The binder covered a face of the rhodanese domain of Escherichia coli YibN where largely hydrophobic strands lie between helices and loops bearing several acidic side chains. It was a 75-residue minibinder, and each mutation in it was made on the best design so far, the baseline, and compared with that design. Nothing here was measured: structures and effects on binding were all predicted.

Target sequence: NKEDAVVVDLRQRDDFRKGHIAGSINLLPSEIKANNVGELEKHKDKPVIVVDGSGMQCQEPANALTKAGFAQVFVLKEGVAGWAGENLPLVRGK

Starting binder: SLRRAFRIYRRAEPVNPGISAAPYARIAVLVLRQQGLPEFVRAARRIERALERLERRGYSAEEATRIVERYLESQ

Predicted complex (target, then binder):
């Protein structure tokens, strides 16, 4: 409702389930490269924040999203590890 | 808590550089609100407003960010 940004988590499903930023959409880099972005498709005009474990491998998938028509793509430096390092909450499952 | 909010803001890096810093700070506000962190949301909004004011005064996004960063480090 009040959300205006979408977080996309590139990590493998097992790592995602062990702990992720609440509300994140889990998409593999291969899915993004194939333009198979599922639910994210309806959010092309919203800010999209791409995260991985440590922030080191987001650039190529982020560039692919920009080329696919996502207007505002961001990378989260230090990824989920940085988020957890600030003692911010993670959720499990899905 | 201003420093922590600023560090969260700084982690969100746009793929398309040259964008104004205030929308960047707004991204941090939105993410923190989604996580139910009201003290960080309030701090992030203060950072967003400071960046807006500096940019209206003619500072670039990079200059405005550095000014805010130096201010927070001096506290």
């Amino acid at each position: 409702n009040k959300e205006d940004a979408v977080v996309v988590d590139l990590r493998q499903r097992d790592d995602f389930r062990k702990g992720h930023i609440a509300g994140s959409i889990n998409l593999l880099p291969s899915e993004i490269k194939a333009n198979n972005v599922g639910e994210l498709e309806k959010h092309k005009d919203k800010p999209v924040i791409v995260v991985d474990g440590s922030g080191m491998q987001c650039q190529e998938p982020a560039n692919a999203l920009t080329k696919a028509g996502f207007a505002q793509v961001f990378v989260l430096k230090e990824g989920v590890a940085g988020w957890a390092g600030e003692n911010l909450p993670l959720v499990r499952g899905k | 808590s201003l420093r922590r909010a600023f560090r969260i803001y700084r982690r969100a890096e746009p793929v398309n550089p040259g964008i104004s810093a205030a929308p960047y700070a707004r991204i941090a506000v939105l993410v923190l609100r989604q996580q139910g962190l009201p003290e960080f949301v309030r701090a992030a909004r203060r950072i967003e407003r400071a960046l807006e004011r500096l940019e209206r005064r003619g500072y670039s996004a990079e200059e405005a960010t550095r000014i805010v960063e130096r201010y927070l480090e001096s506290q």

## Leu30 to phenylalanine

The model indicated that L30F left the interface about as it was. Neither the starting binder nor this helix 2 mutant could be placed reliably on the target, so there were no contacts to interpret. The baseline stood.

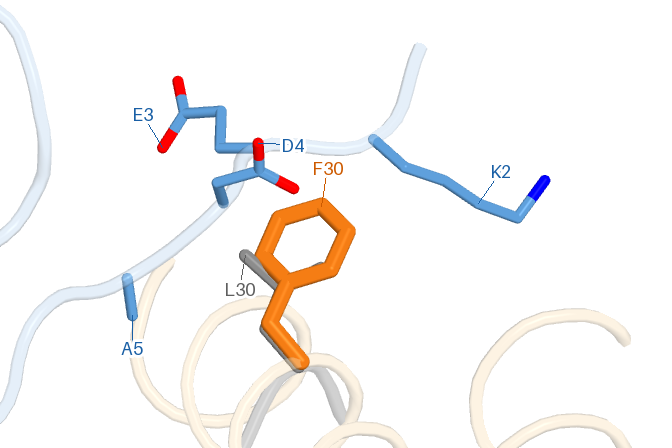
L30F beside target Lys2, Glu3, Asp4 and Ala5, with the old side chain gray, the new one orange and target residues blue. In every panel, a dashed line is a polar contact in that particular model; only those that persist from model to model count as bonds in the text.

## Leu37 to lysine

L37K was predicted to make the design bind worse. It put a charge in place of a hydrophobic loop residue, but with both poses uncertain, the cause remained open. Leucine stayed.

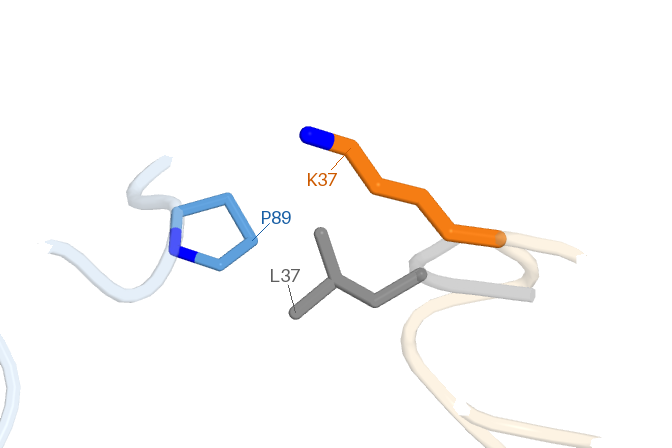
L37K near target Pro89, with the old binder laid onto the new pose.

## Gln35 to asparagine

The Q35N mutant's modelled binding paralleled the baseline's. Shortening this helix 2 amide by a methylene left the binder's placement unresolved, and the mutation was dropped.

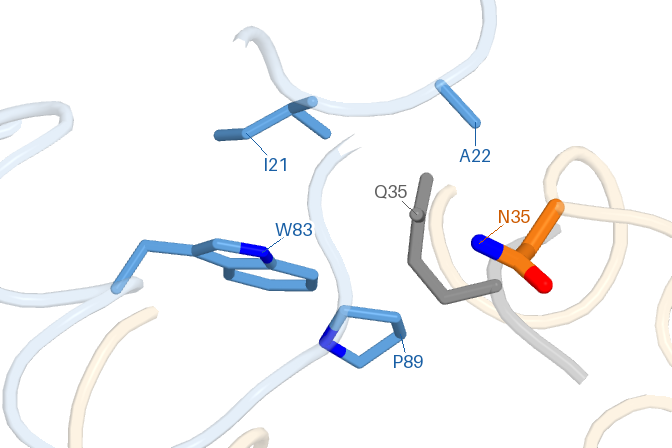
Q35N with target Ile21, Ala22, Trp83 and Pro89.

## Ala12 to phenylalanine

A12F brought a large gain in predicted affinity. The binder now took a definite pose, with the new ring on its strand resting against target Ile49 and Leu76. Phenylalanine probably anchored it by covering hydrophobic surface that a methyl group could not reach. This mutant became the baseline.

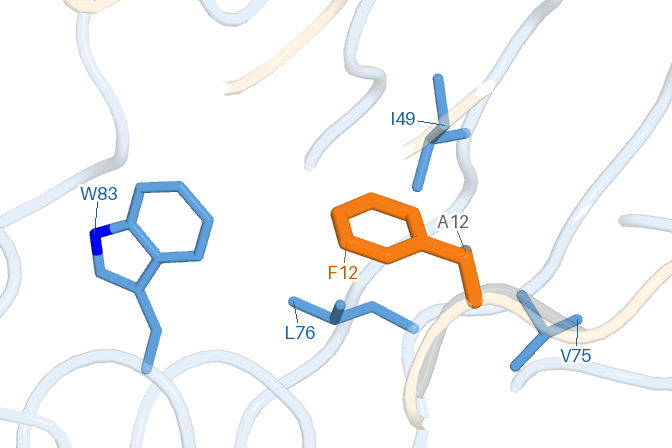
A12F with target Ile49, Val75, Leu76 and Trp83.

## Ile27 to alanine

Computed affinity was maintained with I27A. From helix 2, isoleucine had touched target Pro47, Ile49 and Phe74, whereas alanine reached only Phe74. New contacts from binder Arg11 to target Glu86 and binder Val31 to target Val7 may have compensated. The baseline kept isoleucine.

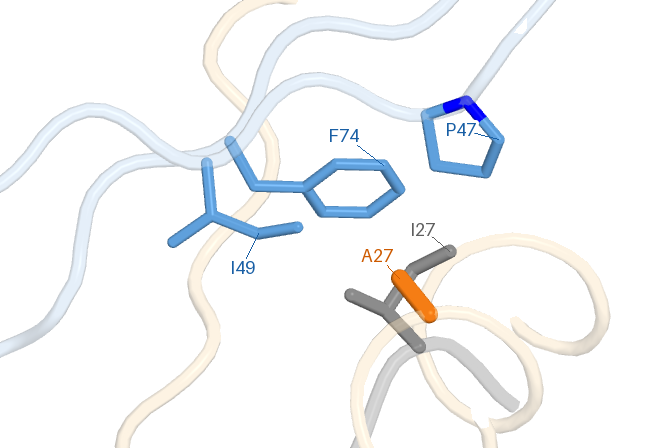
I27A with target Pro47, Ile49 and Phe74.

## Ile27 to arginine

In the model, I27R weakened the interface. Arginine still met target Pro47 and Phe74 and added a hydrogen bond to Gln72, but lost Ile49. A long, charged side chain probably suited this nonpolar patch poorly, even though binder Arg11 gained contact with target Glu86. The mutation was discarded.

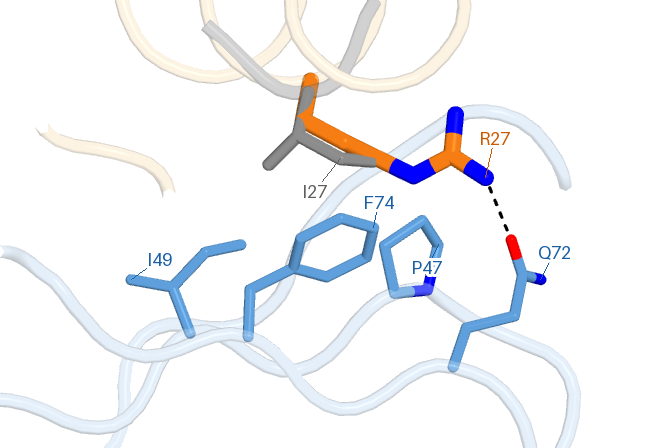
I27R with target Pro47, Ile49, Gln72 and Phe74.

## Tyr24 to arginine

Y24R was predicted to make the design bind far better. The helix 2 tyrosine had only grazed target Phe74, while arginine lay against it, a pairing that can allow cation–π attraction. The binder's loop also engaged, with Asn16 hydrogen bonding to the backbone of target Val73 and Ile19 meeting target Phe74, so the benefit may have been spread across this region. Y24R joined A12F in the baseline.

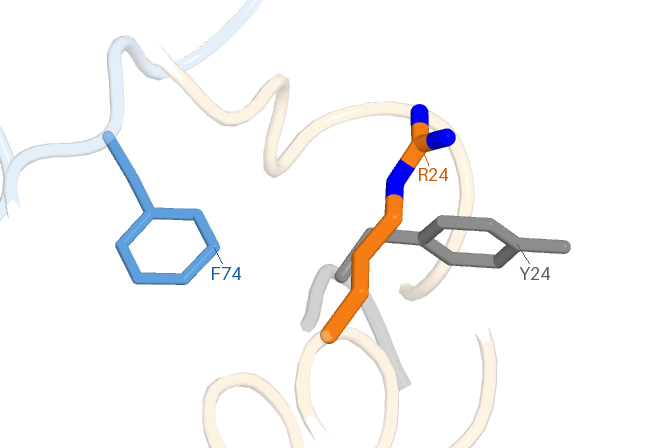
Y24R beside target Phe74.

## Arg33 to asparagine

The R33N mutant's predicted binding matched the baseline's. Asparagine lost arginine's hydrogen bond from helix 2 to the backbone of target Glu3. Binder Val15 also left target Ala62, and binder Asn16 lost its bond to target Val73. None of these seemed essential, and the baseline was unchanged.

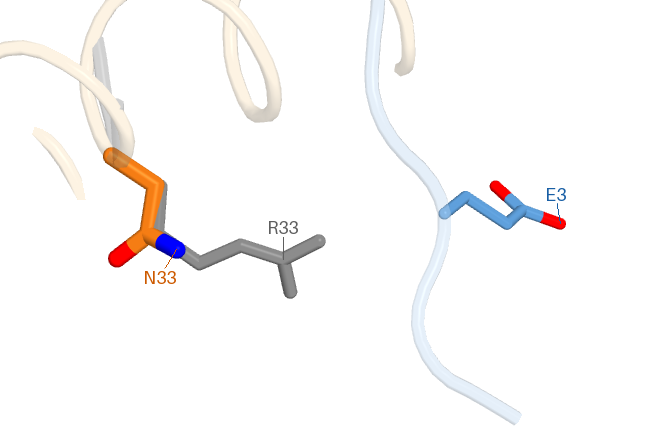
R33N beside target Glu3.

## Arg24 to tryptophan

R24W produced a large loss in computed affinity. Like tyrosine, tryptophan merely brushed target Phe74, and the Val15 and Asn16 links to target Ala62 and Val73 disappeared. Since R33N had shed those same links harmlessly, replacing arginine with a bulky ring was the likelier cause. Arginine stayed.

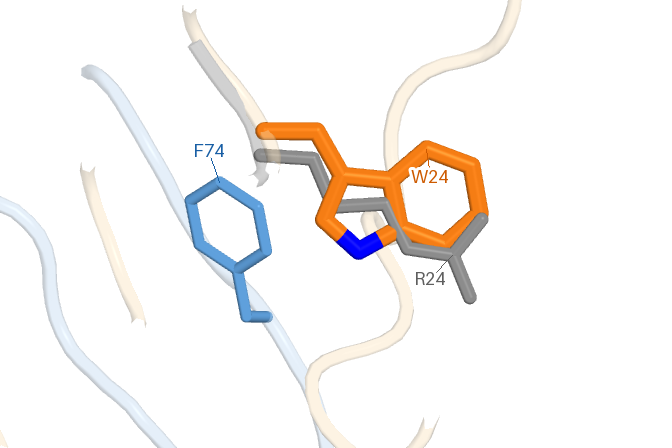
R24W beside target Phe74.

## Val15 to threonine

Predicted affinity held steady with V15T. This loop position kept its contacts with target Val73 and Phe74 and its main-chain pairing with Val73. Threonine added a hydrogen bond to that backbone, perhaps offsetting the loss of its contact with target Ala62 and of binder Asn16's bond to Val73. Valine was retained.

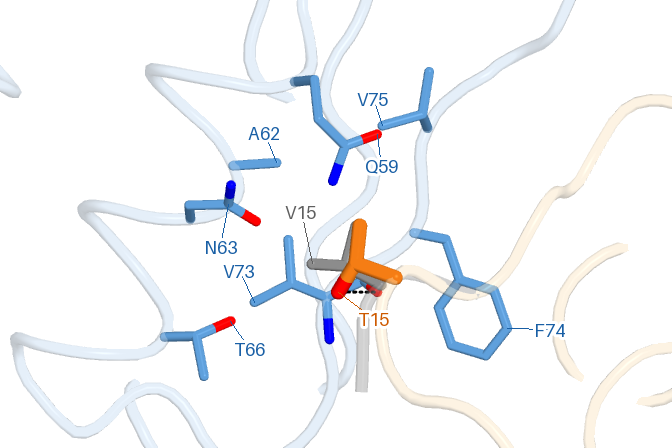
V15T with target Gln59, Ala62, Asn63, Thr66, Val73, Phe74 and Val75.

## Arg11 to tryptophan

According to the model, R11W left the interface about as strong. The helix 1 arginine had formed salt bridges with target Glu78 and Glu86. Tryptophan traded these for broader packing that included target Leu76 and Trp83, while keeping the main-chain bond to Lys77. Binder Ile8 lost target Glu86 and Leu88, and binder Val15 lost target Ala62. Gains and losses apparently cancelled, and the baseline stood.

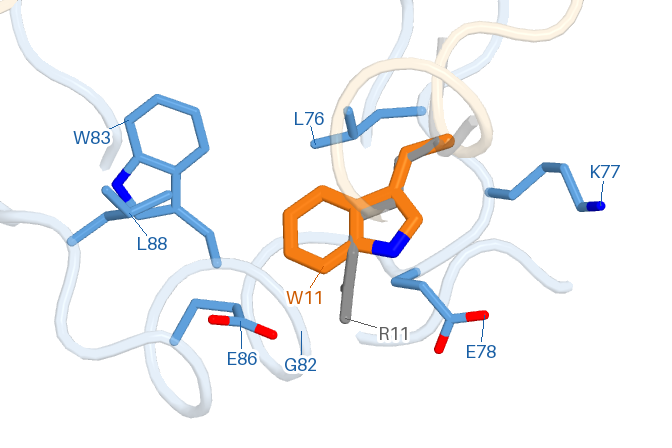
R11W with target Leu76, Lys77, Glu78, Gly82, Trp83, Glu86 and Leu88.

## Arg24 to phenylalanine

R24F was expected to make the design bind far worse. Phenylalanine lay against target Phe74, as arginine had, so contact alone was insufficient. Binder Ile19 came away from that ring, and binder Asn16 and Arg33 lost their bonds to the target backbone. With every aromatic tried here faring poorly, arginine's charge or flexibility probably mattered, and it was kept.

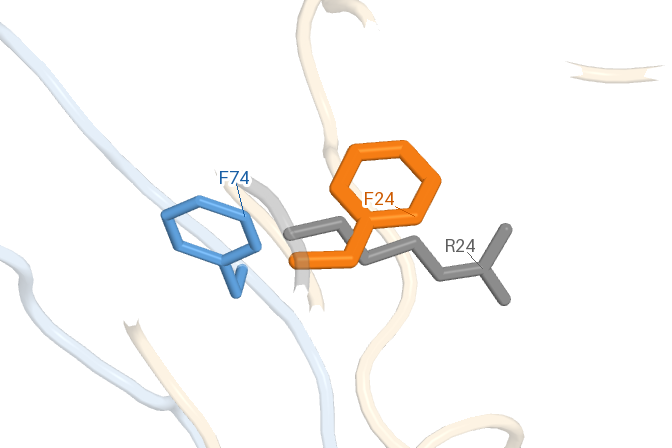
R24F beside target Phe74.

## Arg26 to alanine

The R26A mutant's computed binding was level with the baseline's. Helix 2 lost a salt bridge to target Glu3, while binder Gln34 gained contact with target Ala5. Binder Ile8, Val15 and Arg24 also slipped from target Glu86, Ala62 and Phe74, respectively. The contacts did not explain why this cost so little. The mutation was not kept.

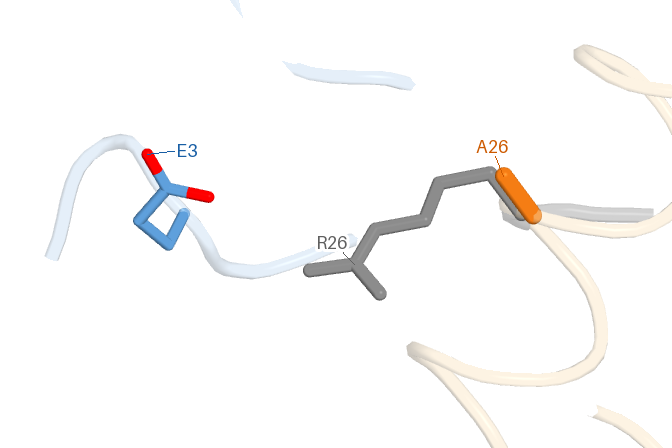
R26A beside target Glu3.

## Ile8 to tyrosine

I8Y gave essentially no change in predicted affinity. This helix 1 position kept target Leu88 and exchanged Glu86 for Trp83, a plausible partner for a ring. Binder Val31 gained target Val7 as binder Val15 lost target Ala62. The trade appeared even, and isoleucine stayed.

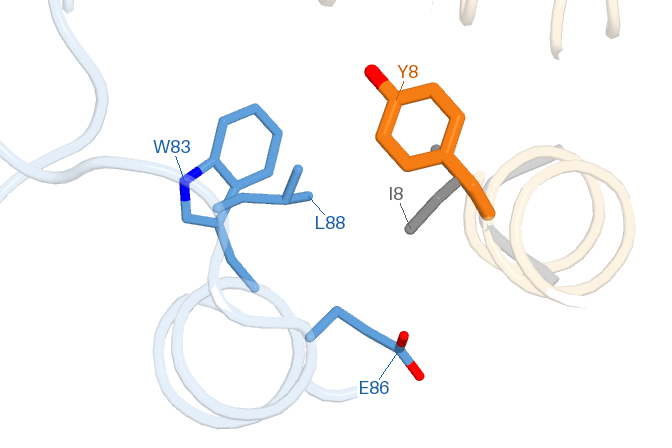
I8Y with target Trp83, Glu86 and Leu88.

## Asn16 to aspartate

Modelled affinity was preserved with N16D. Aspartate, lacking the amide's hydrogen-bond donor, lost the bond to the backbone of target Val73. Binder Val15 withdrew from target Ala62 and Phe74, and binder Arg24 from Phe74. That tolerance suggested these contacts did not fully account for the effect of Y24R. Asparagine remained.

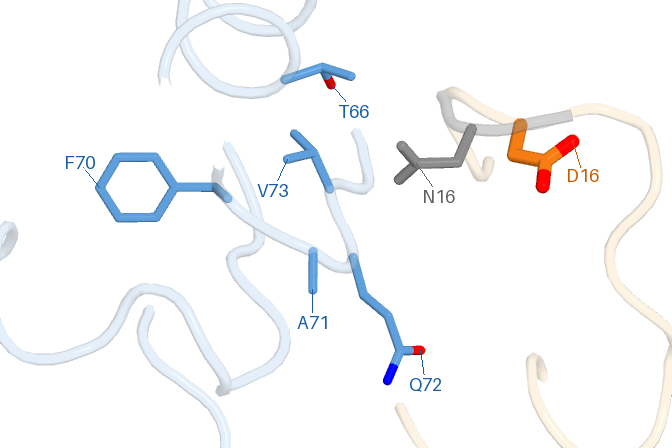
N16D with target Thr66, Phe70, Ala71, Gln72 and Val73.

## Ile27 to alanine, alongside Arg24

In predicted binding, the I27A mutant outperformed the baseline. Alanine gave up target Ile49 but held Pro47 and Phe74. In the binder's loop, Val15 gained target Asn63, while Asn16 reached target Thr66 and hydrogen bonded to the backbone of target Phe70. The same mutation had been neutral alongside Tyr24, so the smaller side chain perhaps let the binder settle more favorably only once Arg24 was present. I27A was carried forward.

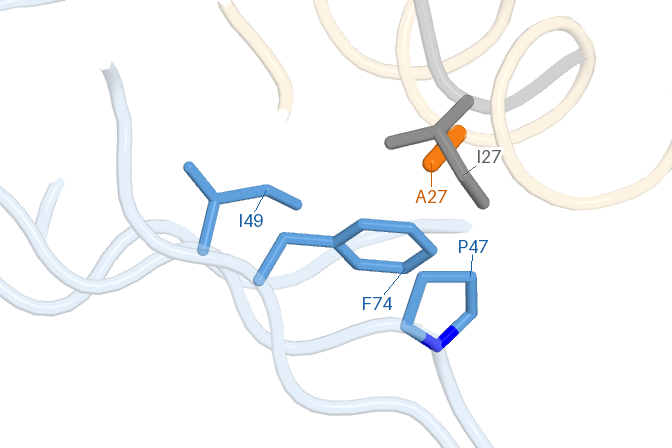
I27A with target Pro47, Ile49 and Phe74.

## Arg11 to lysine

The model found the interface about equally strong with R11K. Lysine preserved the main-chain bond to target Lys77 and the salt bridge to Glu78, but touched Glu86 without pairing with its charge. As with tryptophan, that bridge seemed dispensable. The baseline kept arginine.

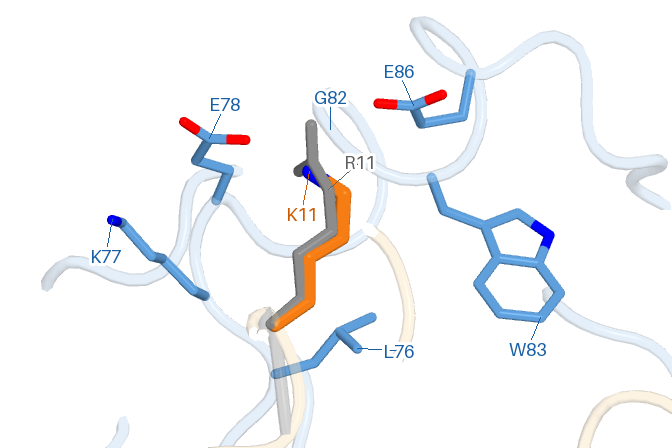
R11K with target Leu76, Lys77, Glu78, Gly82, Trp83 and Glu86.

## Arg33 to glutamate

R33E was predicted to make the design bind no differently. The hydrogen bond to the backbone of target Glu3 vanished, as it had with asparagine. Tolerance of a reversed charge near this acidic loop suggested that the side chain could turn toward solvent. The mutation was set aside.

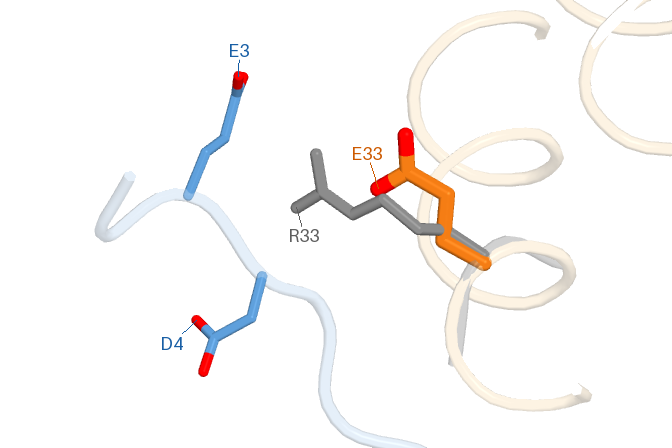
R33E with target Glu3 and Asp4.

## Arg4 to serine

The R4S mutant's modelled binding was comparable to the baseline's. Arginine had reached from helix 1 to hydrogen bond with the backbone of target Glu86, whereas serine made no lasting contact. That bond probably contributed little, and the baseline stood.

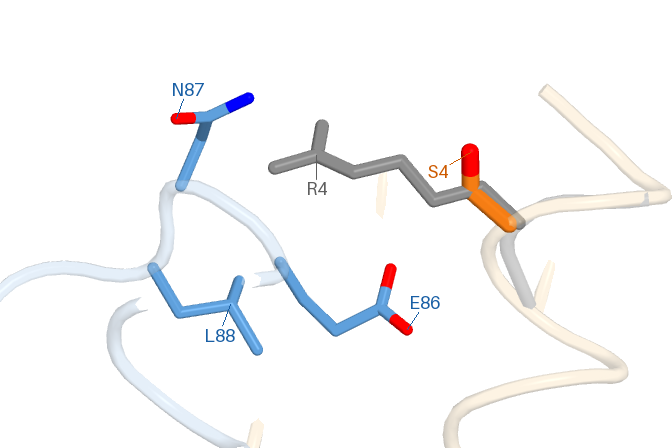
R4S with target Glu86, Asn87 and Leu88.

## What the predictions favored

The best design carried A12F, Y24R and I27A. It was predicted to bind far better than the start, with a confidently modelled interface.

Final binder: SLRRAFRIYRRFEPVNPGISAAPRARAAVLVLRQQGLPEFVRAARRIERALERLERRGYSAEEATRIVERYLESQ

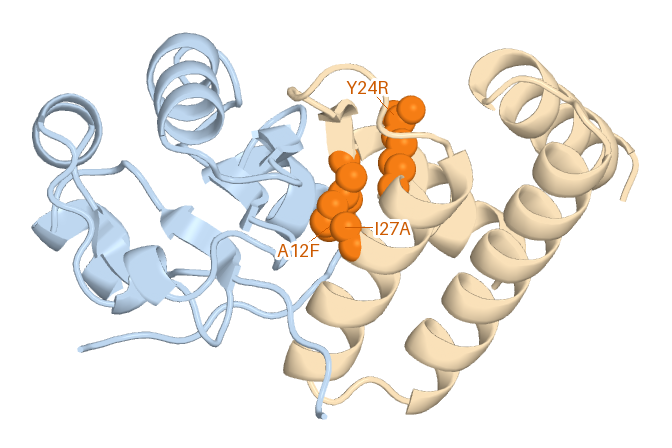
The final complex, with the target pale blue, the binder pale orange and side chains that differ from the start as orange spheres.

The predictions favored a large hydrophobic anchor, here phenylalanine, at binder position 12 against target Ile49 and Leu76. Around it, the main chain of binder residues 11, 13 and 15 paired with target Lys77, Val75 and Val73, an arrangement that survived the substitutions tried at 11 and 15. Beside target Phe74, the preference was for arginine at binder position 24 and, with that in place, a small alanine at 27.

The choices to avoid were aromatic rings at binder position 24, arginine at 27 and, on evidence from the uncertainly placed starting design alone, lysine at 37. Individual polar side-chain contacts from binder positions 4, 11, 16, 26 and 33 could be surrendered with little predicted cost, suggesting that the fit over the target's hydrophobic strands mattered most.